Edits to a minibinder against a bacterial HEPN AbiU2-like domain-containing protein

Target sequence: MTTLAQQLEKADRLATVTQGVGFALWQLQELEGVAAQHFVLLVQAKKGMGLAEGNALVEKAQTKTFGATLHQIAKAGLISPEMEKRFTKLLAERNWLVHRSRAESRNVIHNDSAMAALVGRLDAMAVEALALLKYIDAETGSFVRKHGVSMHYVEQVSKQLLEQWYAADAL

Starting binder sequence: SIEEEIEELMELVDSGKATKKQRQLLFLLLSIRLEPEFYEIILEVYSDDFSEEDFPRRRRRRR

Co-folded model of the target and the binder:
């Protein structure tokens, strides 16, 4: 016989896990999109290509998965084999998030040790996703500096994008 | 400033002192900074001999 307090605690555990799964899925979707565009920048951008061709490359990158081009980018020497492995491993966790995490979350809320392990797995995914996003951010900044784009201009664009996002919150 | 907030969050994450919510916030801010419009602007400057002095007068955000 389970008390109402015990039932509510298990519901709280499920809410914790489902929030963690949802956030991890969101992070992987964001990372995939950003990574694809970054590697379009590295591989396909050419000085003097023109705005129309550049916009087409960005639009195309928004519609494809990063995994489809990752091996070619690694062959071109534009990402280390170690980084390629990290991206590949993390993006494969999406299969587990989509296909397995629901069934596992329903069962582990009854067991403290299993609950802690699942939460730890979700947290590890989130930590790795952040690390890879930080890597892309640093590499984009390096491209900007190396190719003569003003850091002041980049900082102004970054500020505008962030301010626009915060301003939507004021409605 | 938001740029200072990002730098502070970076330091907290790098030192291992960031809370889970601080890590989530940093991820969000970086993803916003790295959205498609940002890469469009980099490509425009890279491809088109853009002058920094023209910035306020040449680019208008639509939407």
């Amino acid at each position: 016989m389970t008390t109402l307090a015990q039932q509510l605690e298990k519901a709280d555990r499920l809410a914790t896990v489902t929030q963690g799964v949802g956030f991890a899925l969101w992070q992987l979707q964001e990372l995939e999109g950003v990574a694809a565009q970054h590697f379009v920048l590295l591989v396909q951008a050419k000085k003097g290509m023109g705005l129309a061709e550049g916009n087409a490359l960005v639009e195309k990158a928004q519609t494809k998965t990063f995994g489809a081009t990752l091996h070619q980018i690694a062959k071109a020497g534009l990402i280390s084999p170690e980084m390629e492995k990290r991206f590949t491993k993390l993006l494969a966790e999406r299969n587990w998030l989509v296909h397995r995490s629901r069934a596992e979350s329903r069962n582990v809320i009854h067991n403290d040790s299993a609950m802690a392990a699942l939460v730890g797995r979700l947290d590890a995914m989130a930590v790795e996703a952040l690390a890879l996003l930080k890597y892309i951010d640093a590499e984009t900044g390096s491209f900007v500096r190396k190719h003569g784009v003003s850091m002041h201009y980049v900082e102004q664009v970054s500020k505008q994008l962030l301010e626009q996002w915060y301003a939507a919150d004021a409605l | 400033s938001i740029e200072e907030e990002i730098e502070e969050l970076m330091e907290l994450v790098d030192s291992g002192k960031a809370t889970k919510k601080q890590r989530q916030l940093l991820f969000l801010l970086l993803s916003i900074r790295l959205e498609p419009e940002f890469y469009e602007i980099i490509l425009e400057v890279y491809s088109d001999d853009f002058s920094e002095e023209d910035f306020p007068r040449r680019r208008r955000r639509r939407r």

All structures and effects on binding described here were computed, and none has been tested by experiment.

Round 1. Once Phe50 to Arg and Glu52 to Thr were made in the binder's tail, the predicted interaction with the target was preserved. Both original residues had rested on target Tyr153. Arg50 found no steady partner and Thr52 only grazed target Ser150, which suggested that these tail contacts contributed little. The starting design remained the current lead.

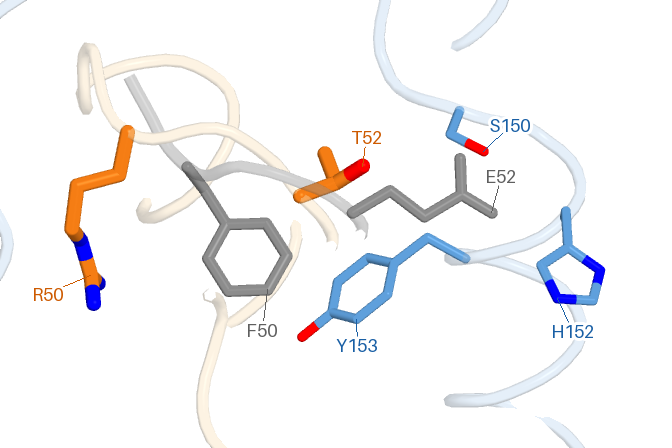
Phe50 to Arg and Glu52 to Thr near target Ser150, His152 and Tyr153, with old side chains gray, new ones orange and target residues blue. Throughout, dashed lines are the polar contacts of just the one model drawn; some don't hold up in repeat predictions, and the text doesn't count them.

Round 2. As far as predicted binding went, Ile2 to Met and Glu3 to Asp in the first helix, with Arg23 to Leu in the second, were strongly detrimental. Ile2 had packed against target Leu162, Glu163 and Tyr166, Glu3 against target Lys159, and Arg23 against target Val127 and Leu130. The variant could not be placed reliably on the target, so contacts offered no explanation. The edits were dropped.

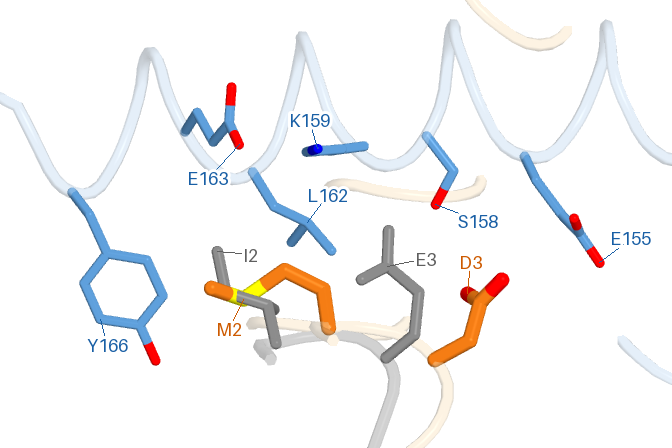
Ile2 to Met and Glu3 to Asp near target Lys159, Leu162, Glu163 and Tyr166.

Round 3. In the presence of Phe27 to Glu and Leu43 to His in the second helix, and Phe55 to Lys in the tail, modelled binding appeared greatly diminished. Phe27 had filled a site formed by target Trp26, Gln27, Glu30, Ala129, Leu130 and Leu133. Glu27 covered less of it and brought charge to a largely nonpolar surface, a plausible cause of the loss. However, His43 also left target Leu41 and Ala45, and Lys55 lost the patch around target Tyr153. None was kept.

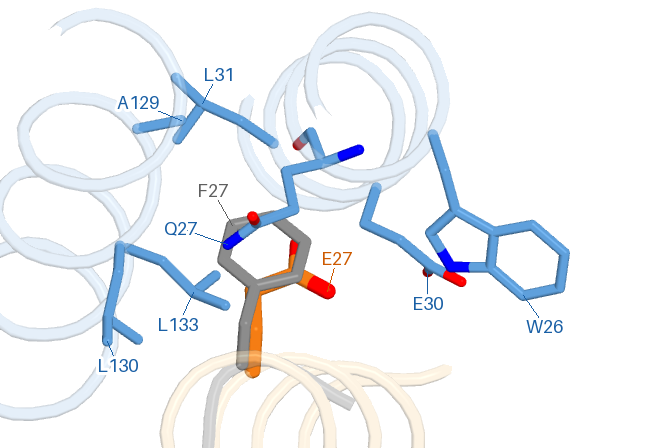
Phe27 to Glu among target Trp26, Gln27, Glu30, Leu130 and Leu133.

Round 4. The variant with Glu3 to Asp, Val13 to Ala and Arg23 to Leu was predicted to bind much less tightly than the current lead. Asp3 no longer reached target Lys159. Ala13, in the first helix, lost target Leu130, and Leu23 only brushed it, so shorter side chains probably left that leucine poorly covered. Asp3 and Leu23 had also featured in round 2, casting suspicion on both without separating them. The set was discarded.

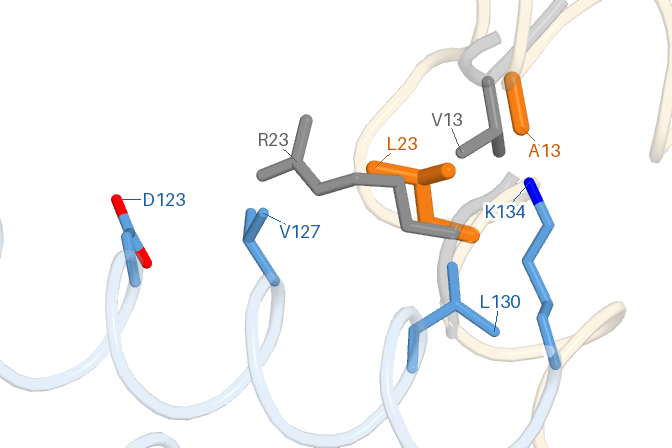
Val13 to Ala and Arg23 to Leu near target Val127 and Leu130.

Round 5. Ile42 to Met, late in the second helix, and Tyr46 to Phe, just beyond it, were predicted to render the binder more potent. Ile42 had touched target Leu41, Phe143 and Val144; the longer, flexible Met42 kept Val144 and reached target Tyr153 and Val157. Phe46 retained the tyrosine's packing on target Ala45, Lys46, Lys47, Phe143 and His147, and gained backbone hydrogen bonds with target Gly48 and Met49. Losing the hydroxyl may have let it settle closer to that loop. This variant became the current lead.

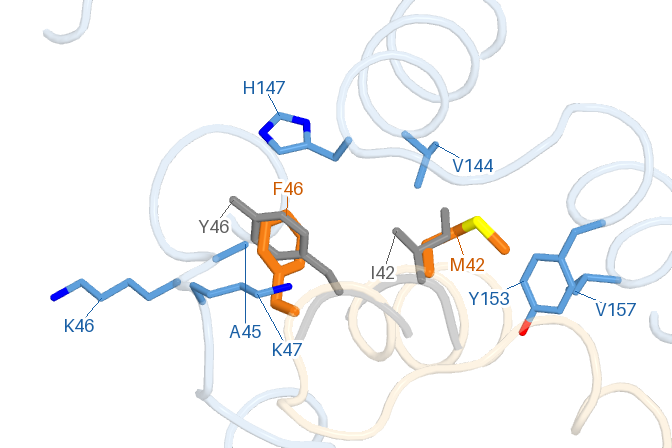
Ile42 to Met and Tyr46 to Phe near target Ala45, Lys46, Lys47, Val144, His147, Tyr153 and Val157.

Round 6. Once Arg33 to Glu, Tyr39 to Leu and Glu44 to Leu were made in the second helix, the modelled interaction was severely undermined. Arg33 had formed a salt bridge with target Asp137, and Glu33 replaced that attraction with like charges, the likeliest culprit. Leu39 also gave up the tyrosine's packing around target Gln37 and Leu41 and its hydrogen bond to target Thr140, while Leu44 moved from target Leu51 to Tyr153. The current lead stood.

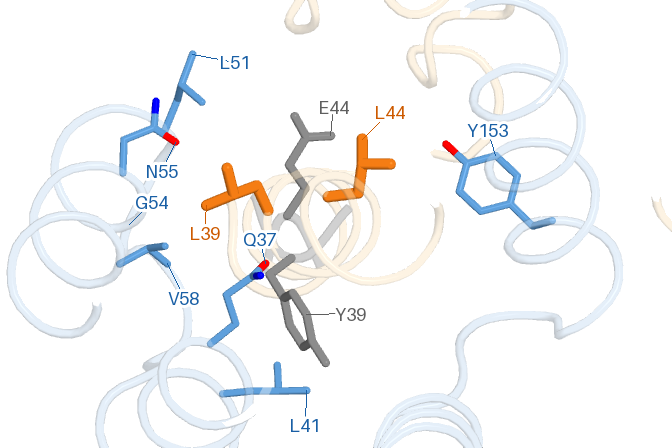
Tyr39 to Leu and Glu44 to Leu near target Gln37, Leu41, Leu51, Asn55 and Tyr153.

Round 7. For predicted binding, Leu34 to Gln and Tyr39 to Glu, both in the second helix, were beneficial. Gln34 kept the leucine's contact with target Val34 and added hydrogen bonds to target Asp137 and, through backbone, Gln37, so an amide seemed to suit this partly polar spot. Glu39 left the tyrosine's site to lie on target Leu51 and hydrogen-bond with target Tyr153. Binder Phe38 now met target Leu41 and Gly54, suggesting that this stretch of helix had reseated. Tyr39 was evidently dispensable, and both edits were carried forward.

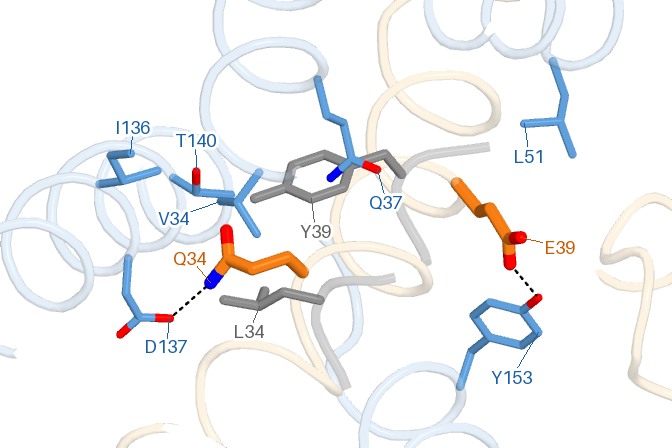
Leu34 to Gln and Tyr39 to Glu near target Val34, Gln37, Leu51, Asp137, Thr140 and Tyr153.

Round 8. With Glu3 to Met in the first helix, and Glu35 to Gln and Pro36 to Ala in the second, modelled binding appeared enhanced. Glu3 had by then come to sit beside the like charge of target Glu155; Met3 removed that repulsion and packed on target Met151, Val154 and Glu155. Glu35 had only skimmed target Gln37, whereas Gln35 lay on target Leu161. Ala36 kept the proline's contacts with target Val154 and Val157, added Ser158, and probably steadied the helix. Binder Gln34 switched its hydrogen bond from target Asp137 to Thr140. Any of these could have helped, and the edits together gave the new current lead.

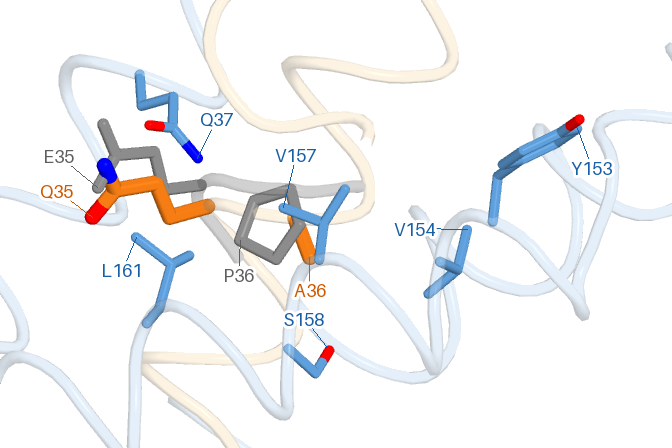
Glu35 to Gln and Pro36 to Ala near target Gln37, Val154, Val157, Ser158 and Leu161.

Round 9. The variant carrying Leu30 to Ile, Glu40 to Arg and Ile41 to Pro, all in the second helix, was expected to bind far less tightly than the current lead. Ile30 kept target Leu133 and Asp137 but lost Lys134, and Arg40 traded target Val154 for Val149. Pro41 lost the isoleucine's contact with target Phe143. Proline also breaks a helix's backbone hydrogen bonding, which made it a natural suspect, though it was not tested alone. All were dropped.

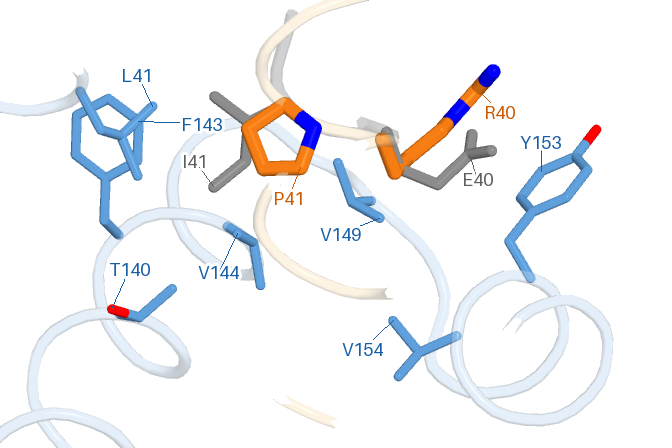
Glu40 to Arg and Ile41 to Pro near target Leu41, Phe143, Val144, Val149, Tyr153 and Val154.

Round 10. Val45 to Asp, at the end of the second helix, and Ser47 to Asn, in the following loop, were predicted to render the binder less potent. Val45 had packed on target His147, whereas Asp45 made no lasting contact. Position 47 only skirted the target's loop with either residue, so the lost nonpolar packing seemed the likelier cause. Neither edit was kept.

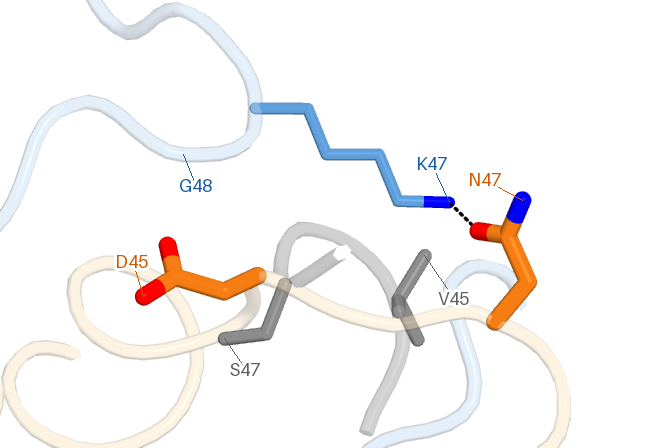
Val45 to Asp and Ser47 to Asn near target Lys47 and Gly48, with the old binder overlaid on the new pose.

Round 11. Once Val45 to Ile and Arg59 to Met were made, the computed interaction stayed about as in the current lead. Ile45 kept target His147, reached target Val149 and made a backbone hydrogen bond to target Lys47, without evident gain. Tail position 59 stayed clear of the target before and after. Either branched nonpolar residue seemed adequate at 45, and the current lead was unchanged.

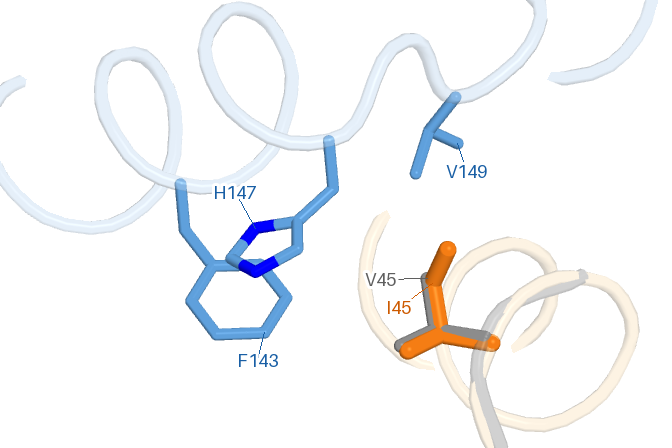
Val45 to Ile near target Phe143, His147 and Val149.

Round 12. As far as predicted binding went, Gln24 to Glu and Glu37 to Tyr in the second helix were neutral. Position 24 lay on target Phe23 either way. Tyr37 removed a like charge near target Asp137 and added target Gly141 and Met151 to the existing packing on Thr140, Val144 and Val154. Losses elsewhere, including binder Phe46 leaving target Phe143, may have offset this. The edits were not adopted.

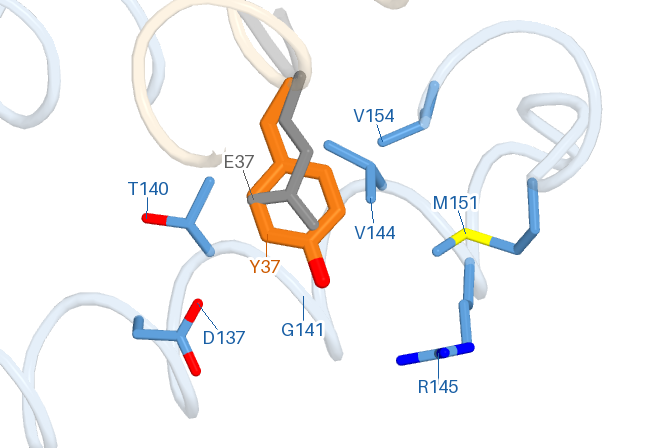
Glu37 to Tyr near target Asp137, Thr140, Gly141, Val144, Met151 and Val154.

Round 13. In the presence of Glu40 to Trp and Arg57 to Tyr, modelled binding appeared diminished. Tail position 57 had no steady contact in either form, which pointed toward Trp40. It kept target Tyr153 and Val154 and added Val149, but binder Glu44 lost its packing on that valine and its hydrogen bond to the backbone of target Ser150. The bulky ring may have displaced its neighbor. Both edits were dropped.

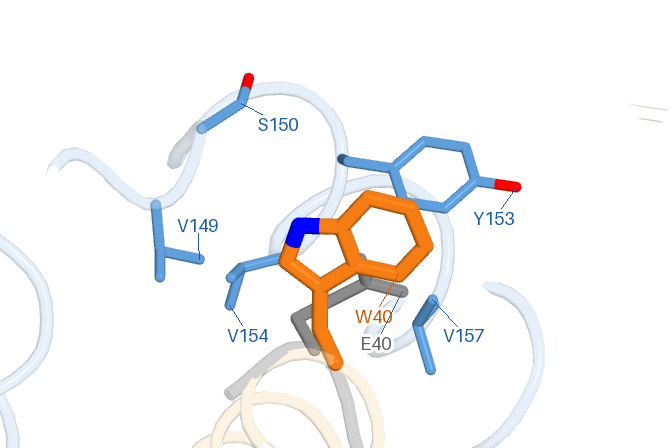
Glu40 to Trp near target Val149, Ser150, Tyr153 and Val154.

Round 14. The variant with Met3 to Ile, Gln35 to Leu and Phe38 to Arg was predicted to bind much less tightly than the current lead. Ile3 lost target Met151 and Val154, and Leu35 kept only a slight touch on target Leu161. Phe38 had covered target Gln37, Val40, Gly54 and Val58; Arg38 lost Val40 and Gly54, perhaps because a flexible, charged chain fitted that surface poorly. Binder Met42 also slipped off target Ala45 and Met49. Blame could not be apportioned, and the current lead stood.

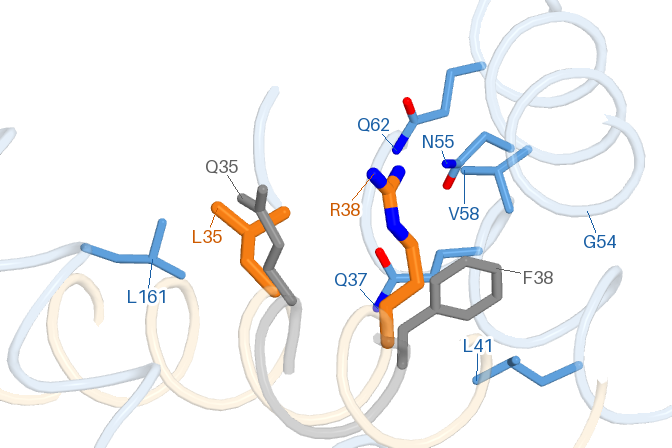
Gln35 to Leu and Phe38 to Arg near target Gln37, Gly54, Val58 and Leu161.

Round 15. Met3 to Asp and Val45 to Ile were expected to render the binder less potent. Ile45 again lay on target His147 and Val149 and had seemed harmless in round 11, which implicated Asp3. It gave up the methionine's packing on target Met151 and Val154 and put negative charge back beside target Glu155. The pair was discarded.

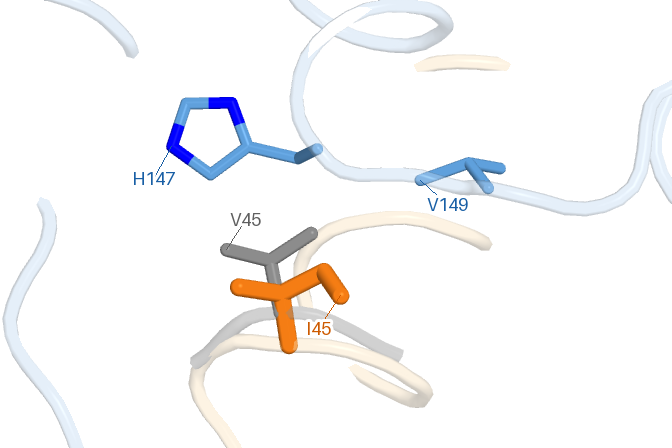
Val45 to Ile beside target His147 and Val149.

Round 16. Once Ile2 to Ala and Leu30 to Ala were made, the predicted interaction was greatly undermined. Ile2 had rested on target Ser158, while Ala2 scarcely reached target Leu162. Leu30 had spanned target Leu133, Lys134 and Asp137, and Ala30 retained only Leu133. Trimming these side chains probably left gaps, though their separate costs were unknown. Neither was kept.

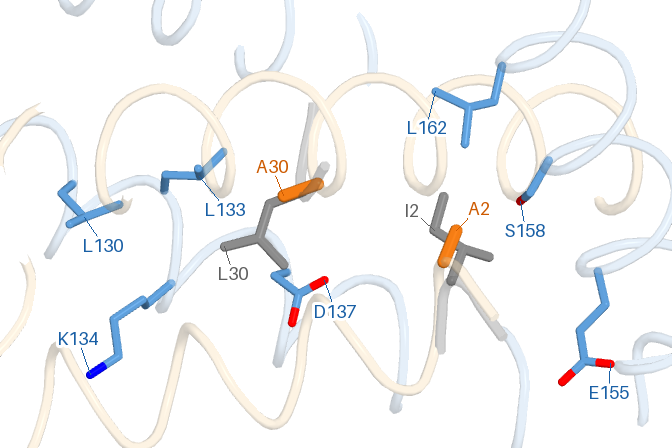
Ile2 to Ala and Leu30 to Ala near target Leu133, Lys134, Asp137, Ser158 and Leu162.

Round 17. For computed binding, Gln35 to Arg and Phe38 to Tyr were neutral. Arg35 stayed on target Leu161 and added a hydrogen bond to target Asn55. Tyr38 kept target Gln37 and Val58, exchanged Val40 for Leu51, and hydrogen-bonded to target Asn55 and the backbone of Gly54. Such bonds may merely have replaced ones to water. The current lead was retained.

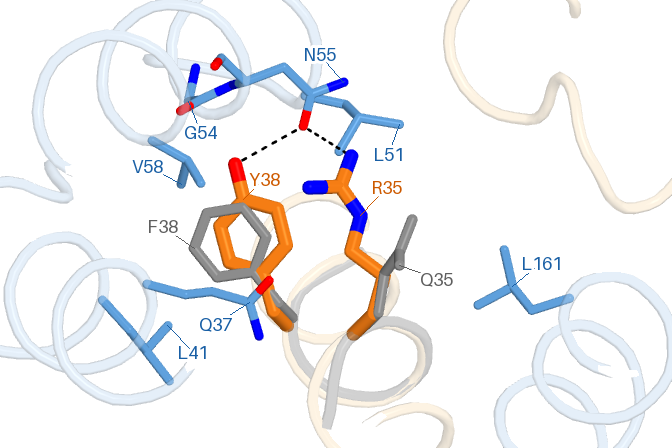
Gln35 to Arg and Phe38 to Tyr near target Gln37, Leu51, Gly54, Asn55, Val58 and Leu161.

The best design came from round 8 and combined Glu3 to Met, Leu34 to Gln, Glu35 to Gln, Pro36 to Ala, Tyr39 to Glu, Ile42 to Met and Tyr46 to Phe. It was predicted to bind far better than the start, with a confidently modelled interface.

Final binder sequence: SIMEEIEELMELVDSGKATKKQRQLLFLLLSIRQQAEFEEIMLEVFSDDFSEEDFPRRRRRRR

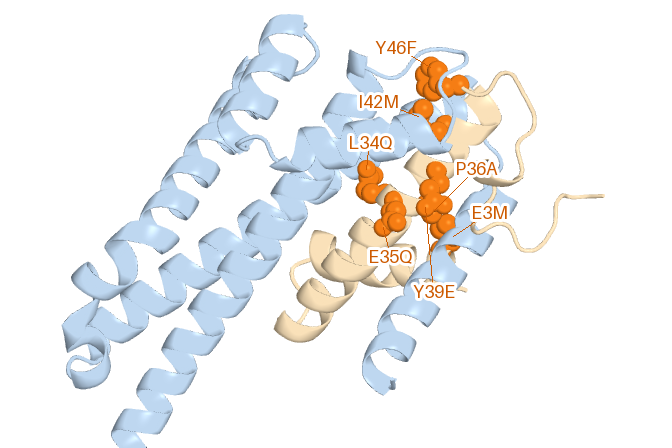
The final complex, with the target pale blue, the binder pale orange and side chains that differ from the start as orange spheres.

The predictions favored an unbroken second helix carrying most of the interface, although edits came in groups and individual preferences remained inferences. Its first half did best with binder Phe27 and Leu30 against target Leu133, binder Val13 and Arg23 covering target Leu130, and binder Arg33 paired with target Asp137. Further along, the favored binder residues were a polar Gln34 near target Thr140, a small Ala36 against target Val154 and Val157, an aromatic at 38 over target Val58, and Ile41 on target Phe143 and Val144. Binder Glu39 and Met42 ended up on target Leu51, with Val or Ile at 45 on target His147 and Phe46 along the target loop from Lys46 to Gly50. In the first helix, Ile2 and a long, uncharged Met3 suited the target surface from Met151 to Ser158.

The predictions disfavored variants with acidic residues at binder positions 3, 27, 33 or 45, Ala at 2, 13 or 30, Leu at 23, Arg at 38, Trp at 40 or Pro at 41. Edits at binder positions 24, 37, 50, 52 and 59 were tolerated, and extra contacts alone did not ensure better predicted binding.